The target is the SH2 domain of human Ras and Rab interactor 1: WLQLQANAAAALHMLRTEPPGTFLVRKSNTRQCQALCMRLPEASGPSFVSSHYILESPGGVSLEGSELMFPDLVQLICAYCHTRDILLLPLQLPR

The starting binder is a nanobody, numbered sequentially rather than by an antibody scheme: ELQLVESGGGLVQAGGSLTVSCAASGDISGIYIMGWSRQAPGKERELVAEIFWDGSTIYADTVKGRFTISRDNAKNTLYLQMNSLKPEDTAMYYCAAEEARDDRFTGHWGQGTQVTVSG

Co-folded model of the target and the binder:
């Protein structure tokens, strides 16, 4: 799921054929952070993918817009497999 | 602002053919996927076909071999050629686009064009 070389178009292409909850983390084009991209359900609206910046601070990592803080990216991903918080659905780990 | 306008819908006999069109206007620079969805009365909206910026395509299993999606980049117009139409293809057909800007993804739908297939 770590795709640091993927741009926005590549992320759309990789996720379009995947089931809802499939995700990747890529490097932001416009900010000095990473972005969590997730495949959305068809019924949720016209968008196929959501994106949230992953913010880093001395206290850990978080999704922009969330109050939840985690020690590192791996623990953030694991938590969001079981917790929606600001996400439309839980992340699905690759099989 | 991106605008999507569908046209070409109408009434057609089963076994017939119809082409629907979608004109894209406004700021189209960030659009990487365009496609068609449809919604029949009492059913959920379903994907019909999509075309990516690199020309690759995806079709729903229910329309493979009968429908062809294409794009005229000079006119910024998306087409859906529908052949061998069946009454179950009756639906409102929506043009859709996925925009990617500044690490954000935004989906757009047009107002739709009605396709009615009579047996």
């Amino acid at each position: 799921w770590l795709q640091l070389q993927a741009n926005a178009a590549a992320a759309l292409h990789m996720l379009r054929t995947e089931p809802p909850g499939t995700f990747l983390v890529r490097k932001s084009n416009t900010r000095q952070c990473q972005a969590l991209c997730m495949r959305l359900p068809e019924a949720s609206g016209p968008s196929f993918v959501s994106s949230h910046y992953i913010l880093e601070s001395p206290g850990g990592v978080s999704l922009e817009g969330s109050e939840l803080m985690f020690p590192d990216l791996v623990q953030l991903i694991c938590a969001y497999c079981h917790t929606r918080d600001i996400l439309l659905l839980p992340l699905q780990l690759p099989r | 602002e991106l605008q999507l306008v569908e046209s070409g819908g109408g009434l057609v006999q089963a076994g017939g053919s119809l082409t629907v069109s979608c004109a894209a206007s406004g700021d189209i620079s960030g659009i990487y996927i365009m496609g068609w969805s449809r919604q029949a009365p009492g059913k959920e909206r379903e994907l019909v076909a999509e075309i990516f910026w690199d020309g690759s395509t995806i079709y729903a299993d229910t329309v493979k071999g009968r429908f062809t999606i294409s794009r005229d980049n000079a006119k910024n117009t998306l087409y859906l050629q529908m052949n061998s139409l069946k009454p179950e293809d009756t639906a409102m057909y929506y043009c859709a686009a996925e925009e990617a800007r500044d690490d954000r993804f935004t989906g757009h739908w047009g107002q739709g064009t009605q396709v009615t297939v009579s047996g």

The target site spans a helix bearing Ala8, Ala9, Leu12, His13 and Arg16, a loop and strand from Ser44 to Ser51, and a polar patch around Arg26, Ser28 and Tyr53. All structures and outcomes here are computed, not measured. Each round alters the incumbent, the best design so far.

What comes of changing CDR3 glutamate 98 to isoleucine, where it rests against target Leu12, Ser47 and Phe48? Predicted binding is improved, and the substitution is kept. Ile98 touches Leu12 and Ser47, and binder Ile33 also reaches Leu12. This largely nonpolar surface probably prefers a hydrocarbon to a charge.

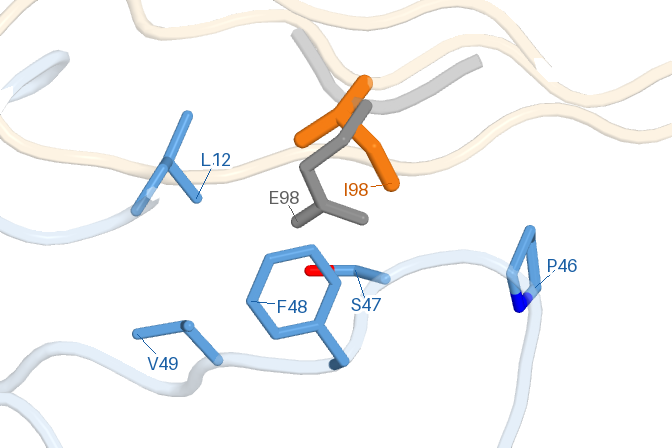
Glutamate 98 (gray) to isoleucine (orange), with target Leu12, Ser47 and Phe48 in blue. The close-ups each come from a single predicted structure, whose polar contacts are dashed; only those that persist from model to model count as bonds in the text.

Can CDR3 take glycine 107 to aspartate, at a spot that grazes target Pro46 and Ser47? Predicted binding is greatly reduced, so glycine stays. No reliable pose emerges, but there may be little room for a charged side chain.

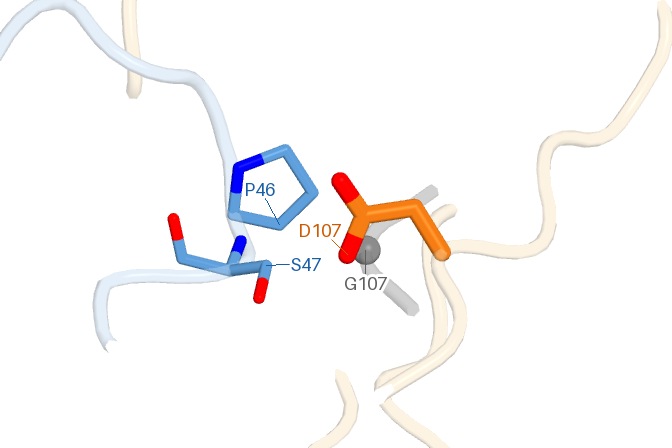
Glycine 107 to aspartate, beside target Pro46 and Ser47.

How about CDR3 aspartate 102 to asparagine, where the backbone hydrogen-bonds to target Tyr53? The substitution is predicted to be neutral and is not kept. The backbone bond persists, and the negative charge seems dispensable.

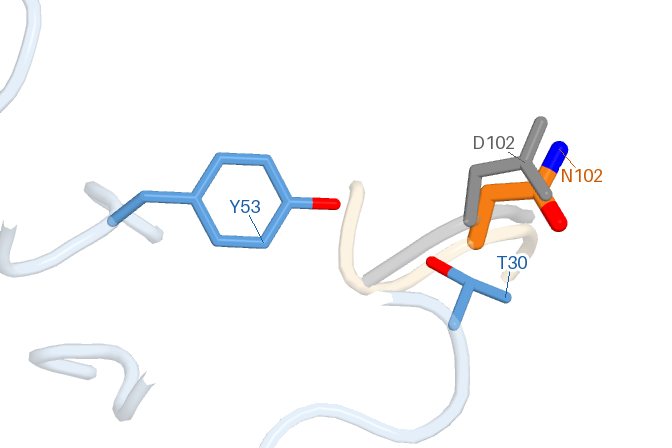
Aspartate 102 to asparagine, near target Thr30 and Tyr53.

CDR3 Phe105 nestles among target Ala8, Leu12, Cys37, Val49 and Ser51, so what does phenylalanine 105 to tyrosine do? The variant is predicted to bind better and becomes the incumbent. The ring keeps these contacts except Cys37, and a new hydrogen bond to the Ala8 backbone plausibly explains the gain. Elsewhere, binder Asp54 bonds to target His13, while binder Ile98 leaves Leu12.

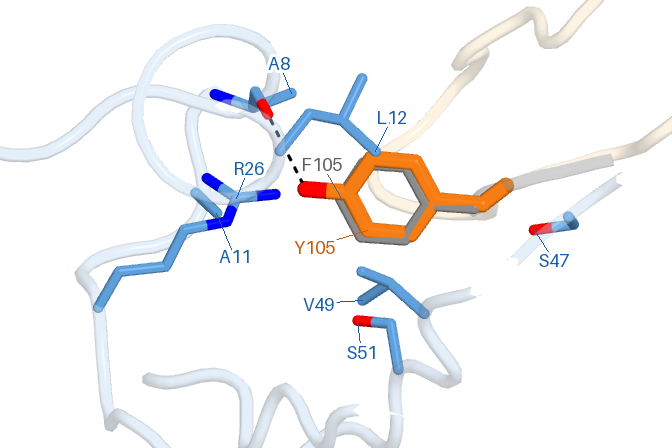
Phenylalanine 105 to tyrosine, among target Ala8, Leu12, Val49 and Ser51.

What if isoleucine 33 to tyrosine in CDR1 joins isoleucine 98 to valine and aspartate 103 to serine in CDR3? Ile33 touches target Leu12 and Phe48, and Ile98 lies along target Pro46 to Phe48. Asp103 forms a salt bridge with target Arg26 amid hydrogen bonds to Ser28, Thr30, Tyr53 and their neighbors. The combination is predicted to be strongly deleterious and is discarded. Its pose is uncertain; losing the carboxylate is a plausible cause, but the substitutions cannot be separated.

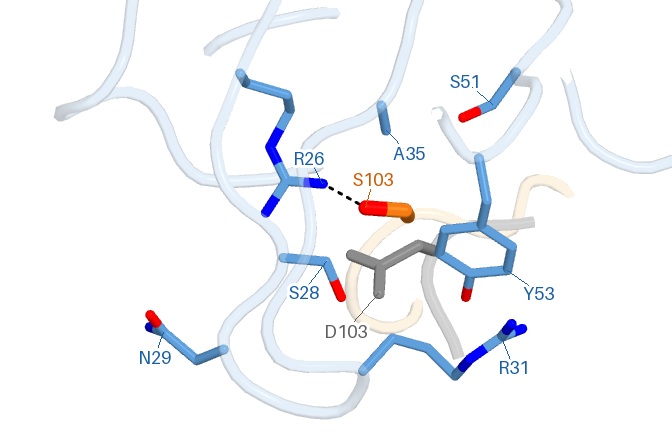
Aspartate 103 to serine, facing target Arg26, Ser28 and Tyr53.

How does tyrosine 32 to glutamine fare, where CDR1 leans on target Ala9 and Leu12? Predicted binding is improved, and glutamine is carried forward. It holds both contacts, and binder Ile98 regains Leu12. A slimmer side chain may let the loops settle against the helix.

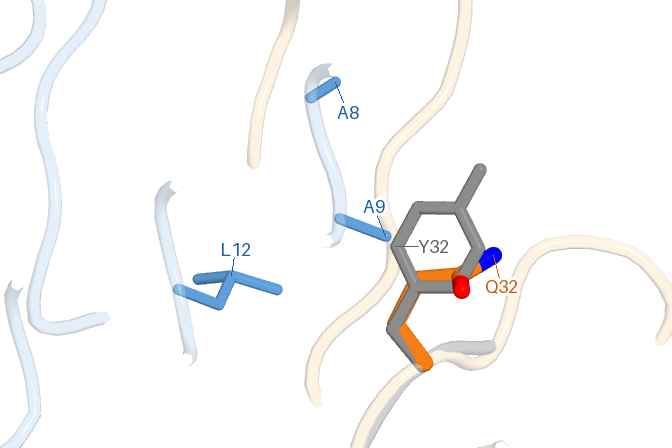
Tyrosine 32 to glutamine, against target Ala8, Ala9 and Leu12.

CDR2 Ser56 hydrogen-bonds to target His13, so what follows from serine 56 to aspartate? Predicted binding is essentially unchanged, and serine remains. Aspartate keeps the bond and presses against His13, while binder Asp102 meets target Thr30, but these additions apparently count for little.

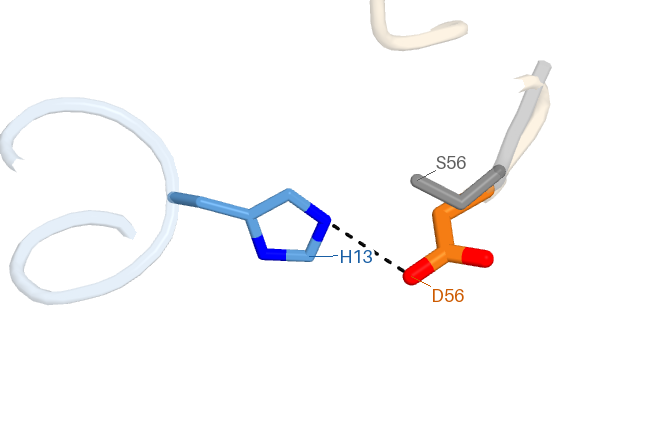
Serine 56 to aspartate, beside target His13.

What happens with CDR2 phenylalanine 52 to leucine, where the ring lies against target His13 and Arg16? The variant is predicted to bind worse and is dropped. Leucine only brushes Arg16. Binder Ala100 gains target Ala9, but binder Ser56, Ile58 and Asp102 lose contacts, suggesting that the broad ring helps seat the nanobody.

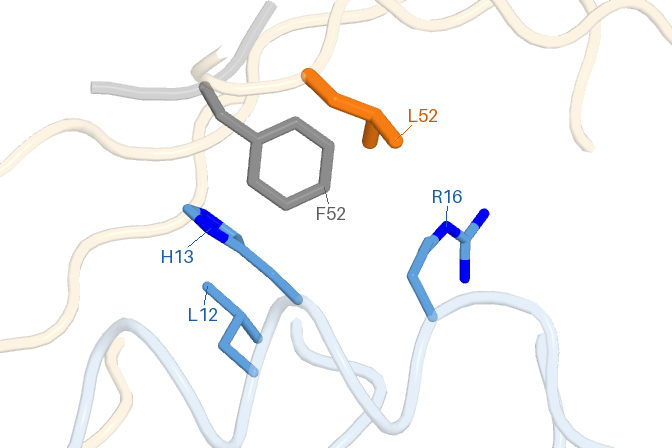
Phenylalanine 52 to leucine, near target Leu12, His13 and Arg16.

What of aspartate 54 to isoleucine, isoleucine 98 to leucine and aspartate 103 to threonine together? Asp54 in CDR2 skims target His13, Ile98 covers target Leu12 and Pro46 to Phe48, and Asp103 engages the polar patch. Predicted binding is reduced, and the incumbent stands. Ile54 remains marginal, and Leu98 loses Pro46. Thr103 touches target Ser51 and Tyr53 without the former hydrogen bonds, and the salt bridge to target Arg26 passes to binder Asp102. The lost network may be responsible, though no substitution is isolated.

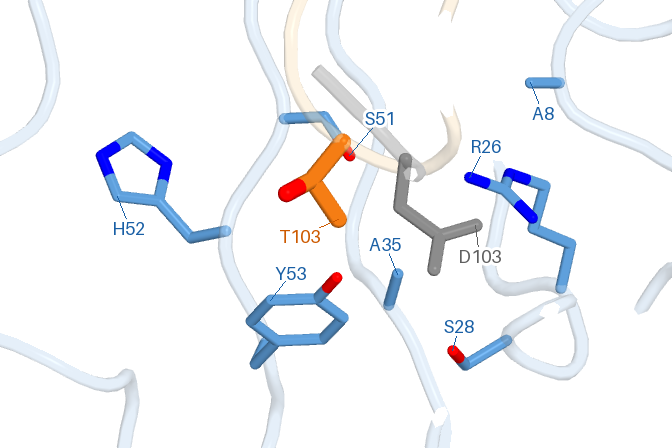
Aspartate 103 to threonine, near target Arg26, Ser51 and Tyr53.

Does CDR2 isoleucine 58 to tyrosine matter, given that isoleucine rests on target Arg16? It is predicted to be neutral and is set aside. Tyrosine finds no lasting partner, while binder Asp102 picks up target Thr30, so position 58 appears peripheral.

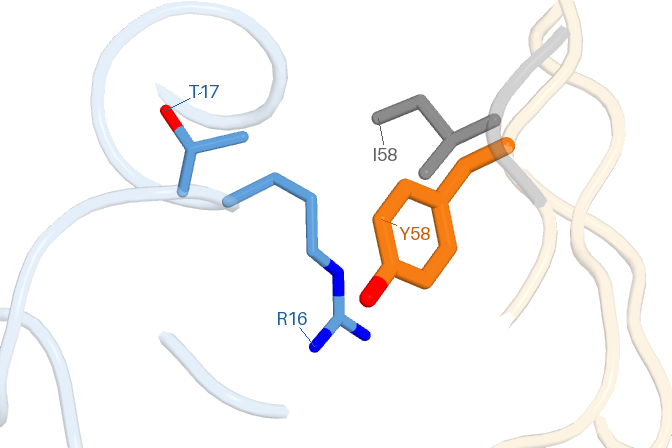
Isoleucine 58 to tyrosine, near target Arg16 and Thr17.

What results from combining isoleucine 33 to methionine, aspartate 102 to glutamate and histidine 108 to isoleucine? Ile33 contacts target Leu12 and Phe48, the Asp102 backbone bonds to target Tyr53, and CDR3 His108 grazes target Pro46. Together they are predicted to be beneficial, and all are kept. Met33 only skims Leu12, while Glu102 and Ile108 behave like their predecessors. Binder Gln32 trades Leu12 for target Ala8 and a hydrogen bond to the Ala9 backbone, and binder Phe52 reaches Leu12. Binder Asp103 loses its packing against target Arg26 but retains the salt bridge. A better fit along the helix may explain the gain, which cannot be assigned to any one substitution.

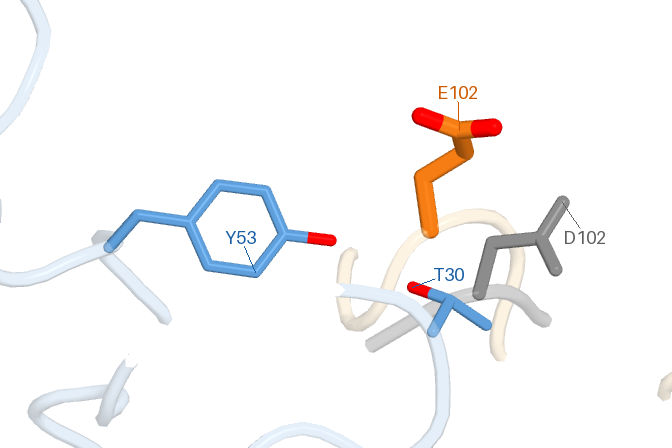
Aspartate 102 to glutamate, beside target Thr30 and Tyr53.

With binder Phe52 now on target Leu12 and His13, how does phenylalanine 52 to histidine fare? The variant is predicted to bind far worse, so phenylalanine stays. Histidine holds only His13, binder Gln32 shifts from target Ala8 and Ala9 toward Leu12 and His13, and framework Leu47 loses target Arg16. A smaller, more polar ring probably covers this helix poorly.

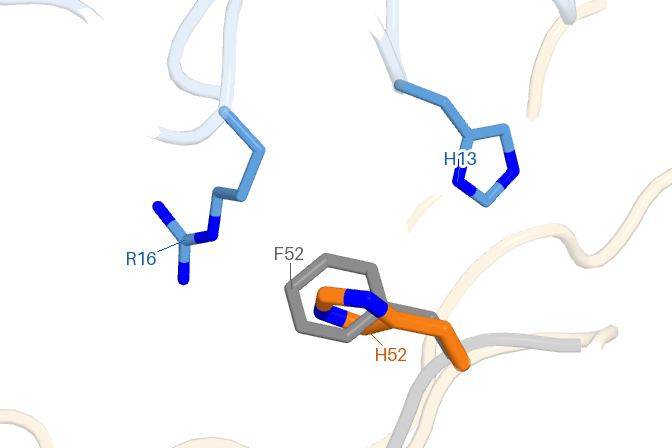
Phenylalanine 52 to histidine near target His13 and Arg16, with the old binder overlaid on the new pose.

And what about phenylalanine 52 to tryptophan, with tryptophan 53 to arginine and glutamate 102 to aspartate? Phe52 sits on target Leu12 and His13, its CDR2 neighbor Trp53 brushes target Ala9, and Glu102 makes the backbone bond to target Tyr53. Predicted binding is sharply reduced, and none is kept. Trp52 spreads across target Leu12, His13, Arg16 and Phe48, Arg53 has no stable partner, and Asp102 keeps its bond and adds target Thr30. Binder Gln32 and Leu47 lose the same contacts as in the previous round. Extra bulk or the new positive charge might disturb the fit, but the cause is unresolved.

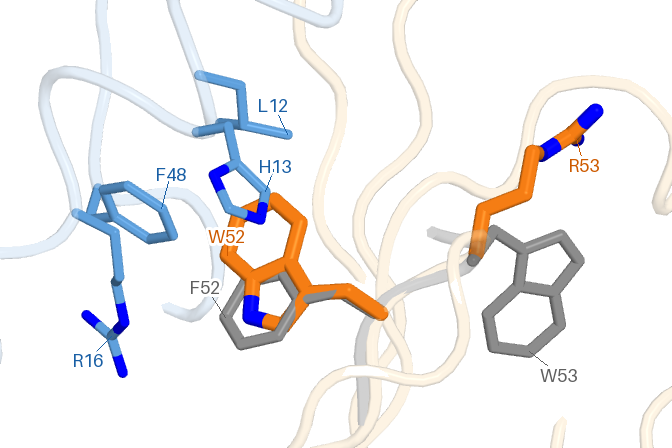
Phenylalanine 52 to tryptophan and tryptophan 53 to arginine near target Leu12, His13, Arg16 and Phe48, with the old binder overlaid on the new pose.

What does serine 56 to valine do, where serine both touches and hydrogen-bonds to target His13? Predicted binding is about the same, and the incumbent holds. Valine retains the touch without the bond. Binder Asp54 now bonds to His13 and meets target Ala9, perhaps compensating.

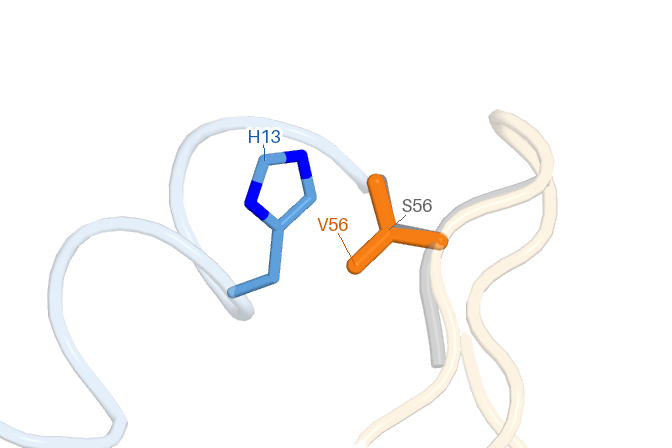
Serine 56 to valine, beside target His13.

How does the design respond to glutamate 102 to arginine, at the backbone bond to target Tyr53? The substitution is predicted to be deleterious and is dropped. The bond survives, so contacts do not explain the result; repulsion from target Arg26 is one possibility.

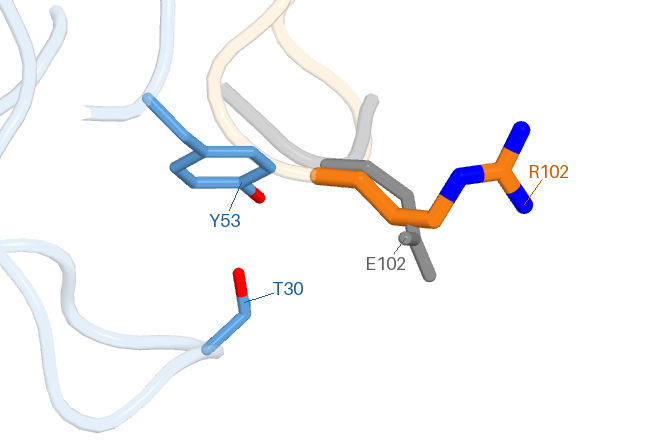
Glutamate 102 to arginine, near target Thr30 and Tyr53.

What follows from tyrosine 105 to alanine, where tyrosine bonds to the target's Ala8 backbone and lies against Ala8, Leu12, Val49 and Ser51? Predicted binding is greatly reduced, and tyrosine stays. The variant cannot be placed with confidence, consistent with the ring serving as an anchor.

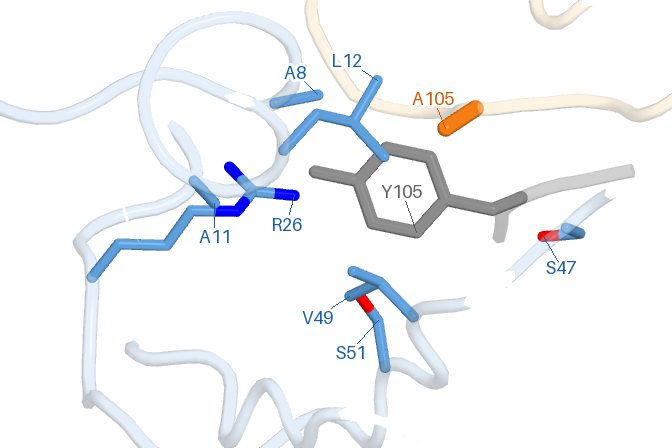
Tyrosine 105 to alanine, among target Ala8, Leu12, Val49 and Ser51.

The best design overall carries Gln32, Met33, Ile98, Glu102, Tyr105 and Ile108. It is predicted to bind far better than the start, with moderate confidence in the modelled interface.

Its sequence is: ELQLVESGGGLVQAGGSLTVSCAASGDISGIQMMGWSRQAPGKERELVAEIFWDGSTIYADTVKGRFTISRDNAKNTLYLQMNSLKPEDTAMYYCAAIEAREDRYTGIWGQGTQVTVSG

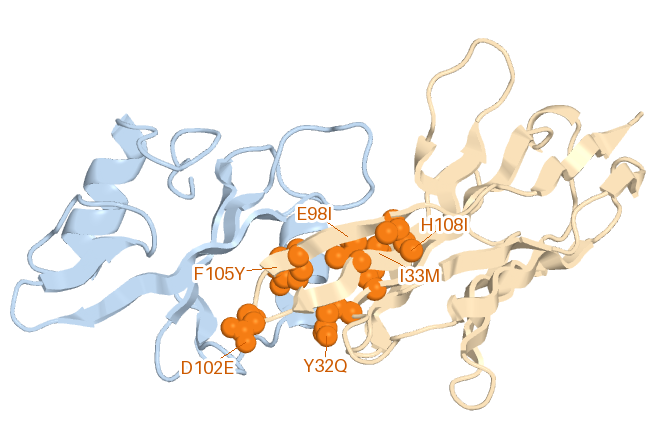
The final complex, with the target pale blue, the binder pale orange and the substituted side chains as orange spheres.

Against this target, the predictions favor a binder with tyrosine at 105, bridging helix and strand, and phenylalanine at 52, against target Leu12 and His13. They also favor nonpolar isoleucine at binder position 98 and glutamine over tyrosine at 32. Binder Asp103 appears to suit the patch around target Arg26, although it is replaced only alongside other residues. Binder Glu50, paired with target Arg16, and Trp109, on target Gly45 and Pro46, are present in both the starting and best interfaces but untested. Binder Met33, Glu102 and Ile108 are supported only as a set, while positions 56 and 58 tolerate the replacements tried. The predictions disfavor removing the ring at 105, leucine or histidine at 52, aspartate in place of Gly107, and arginine at 102.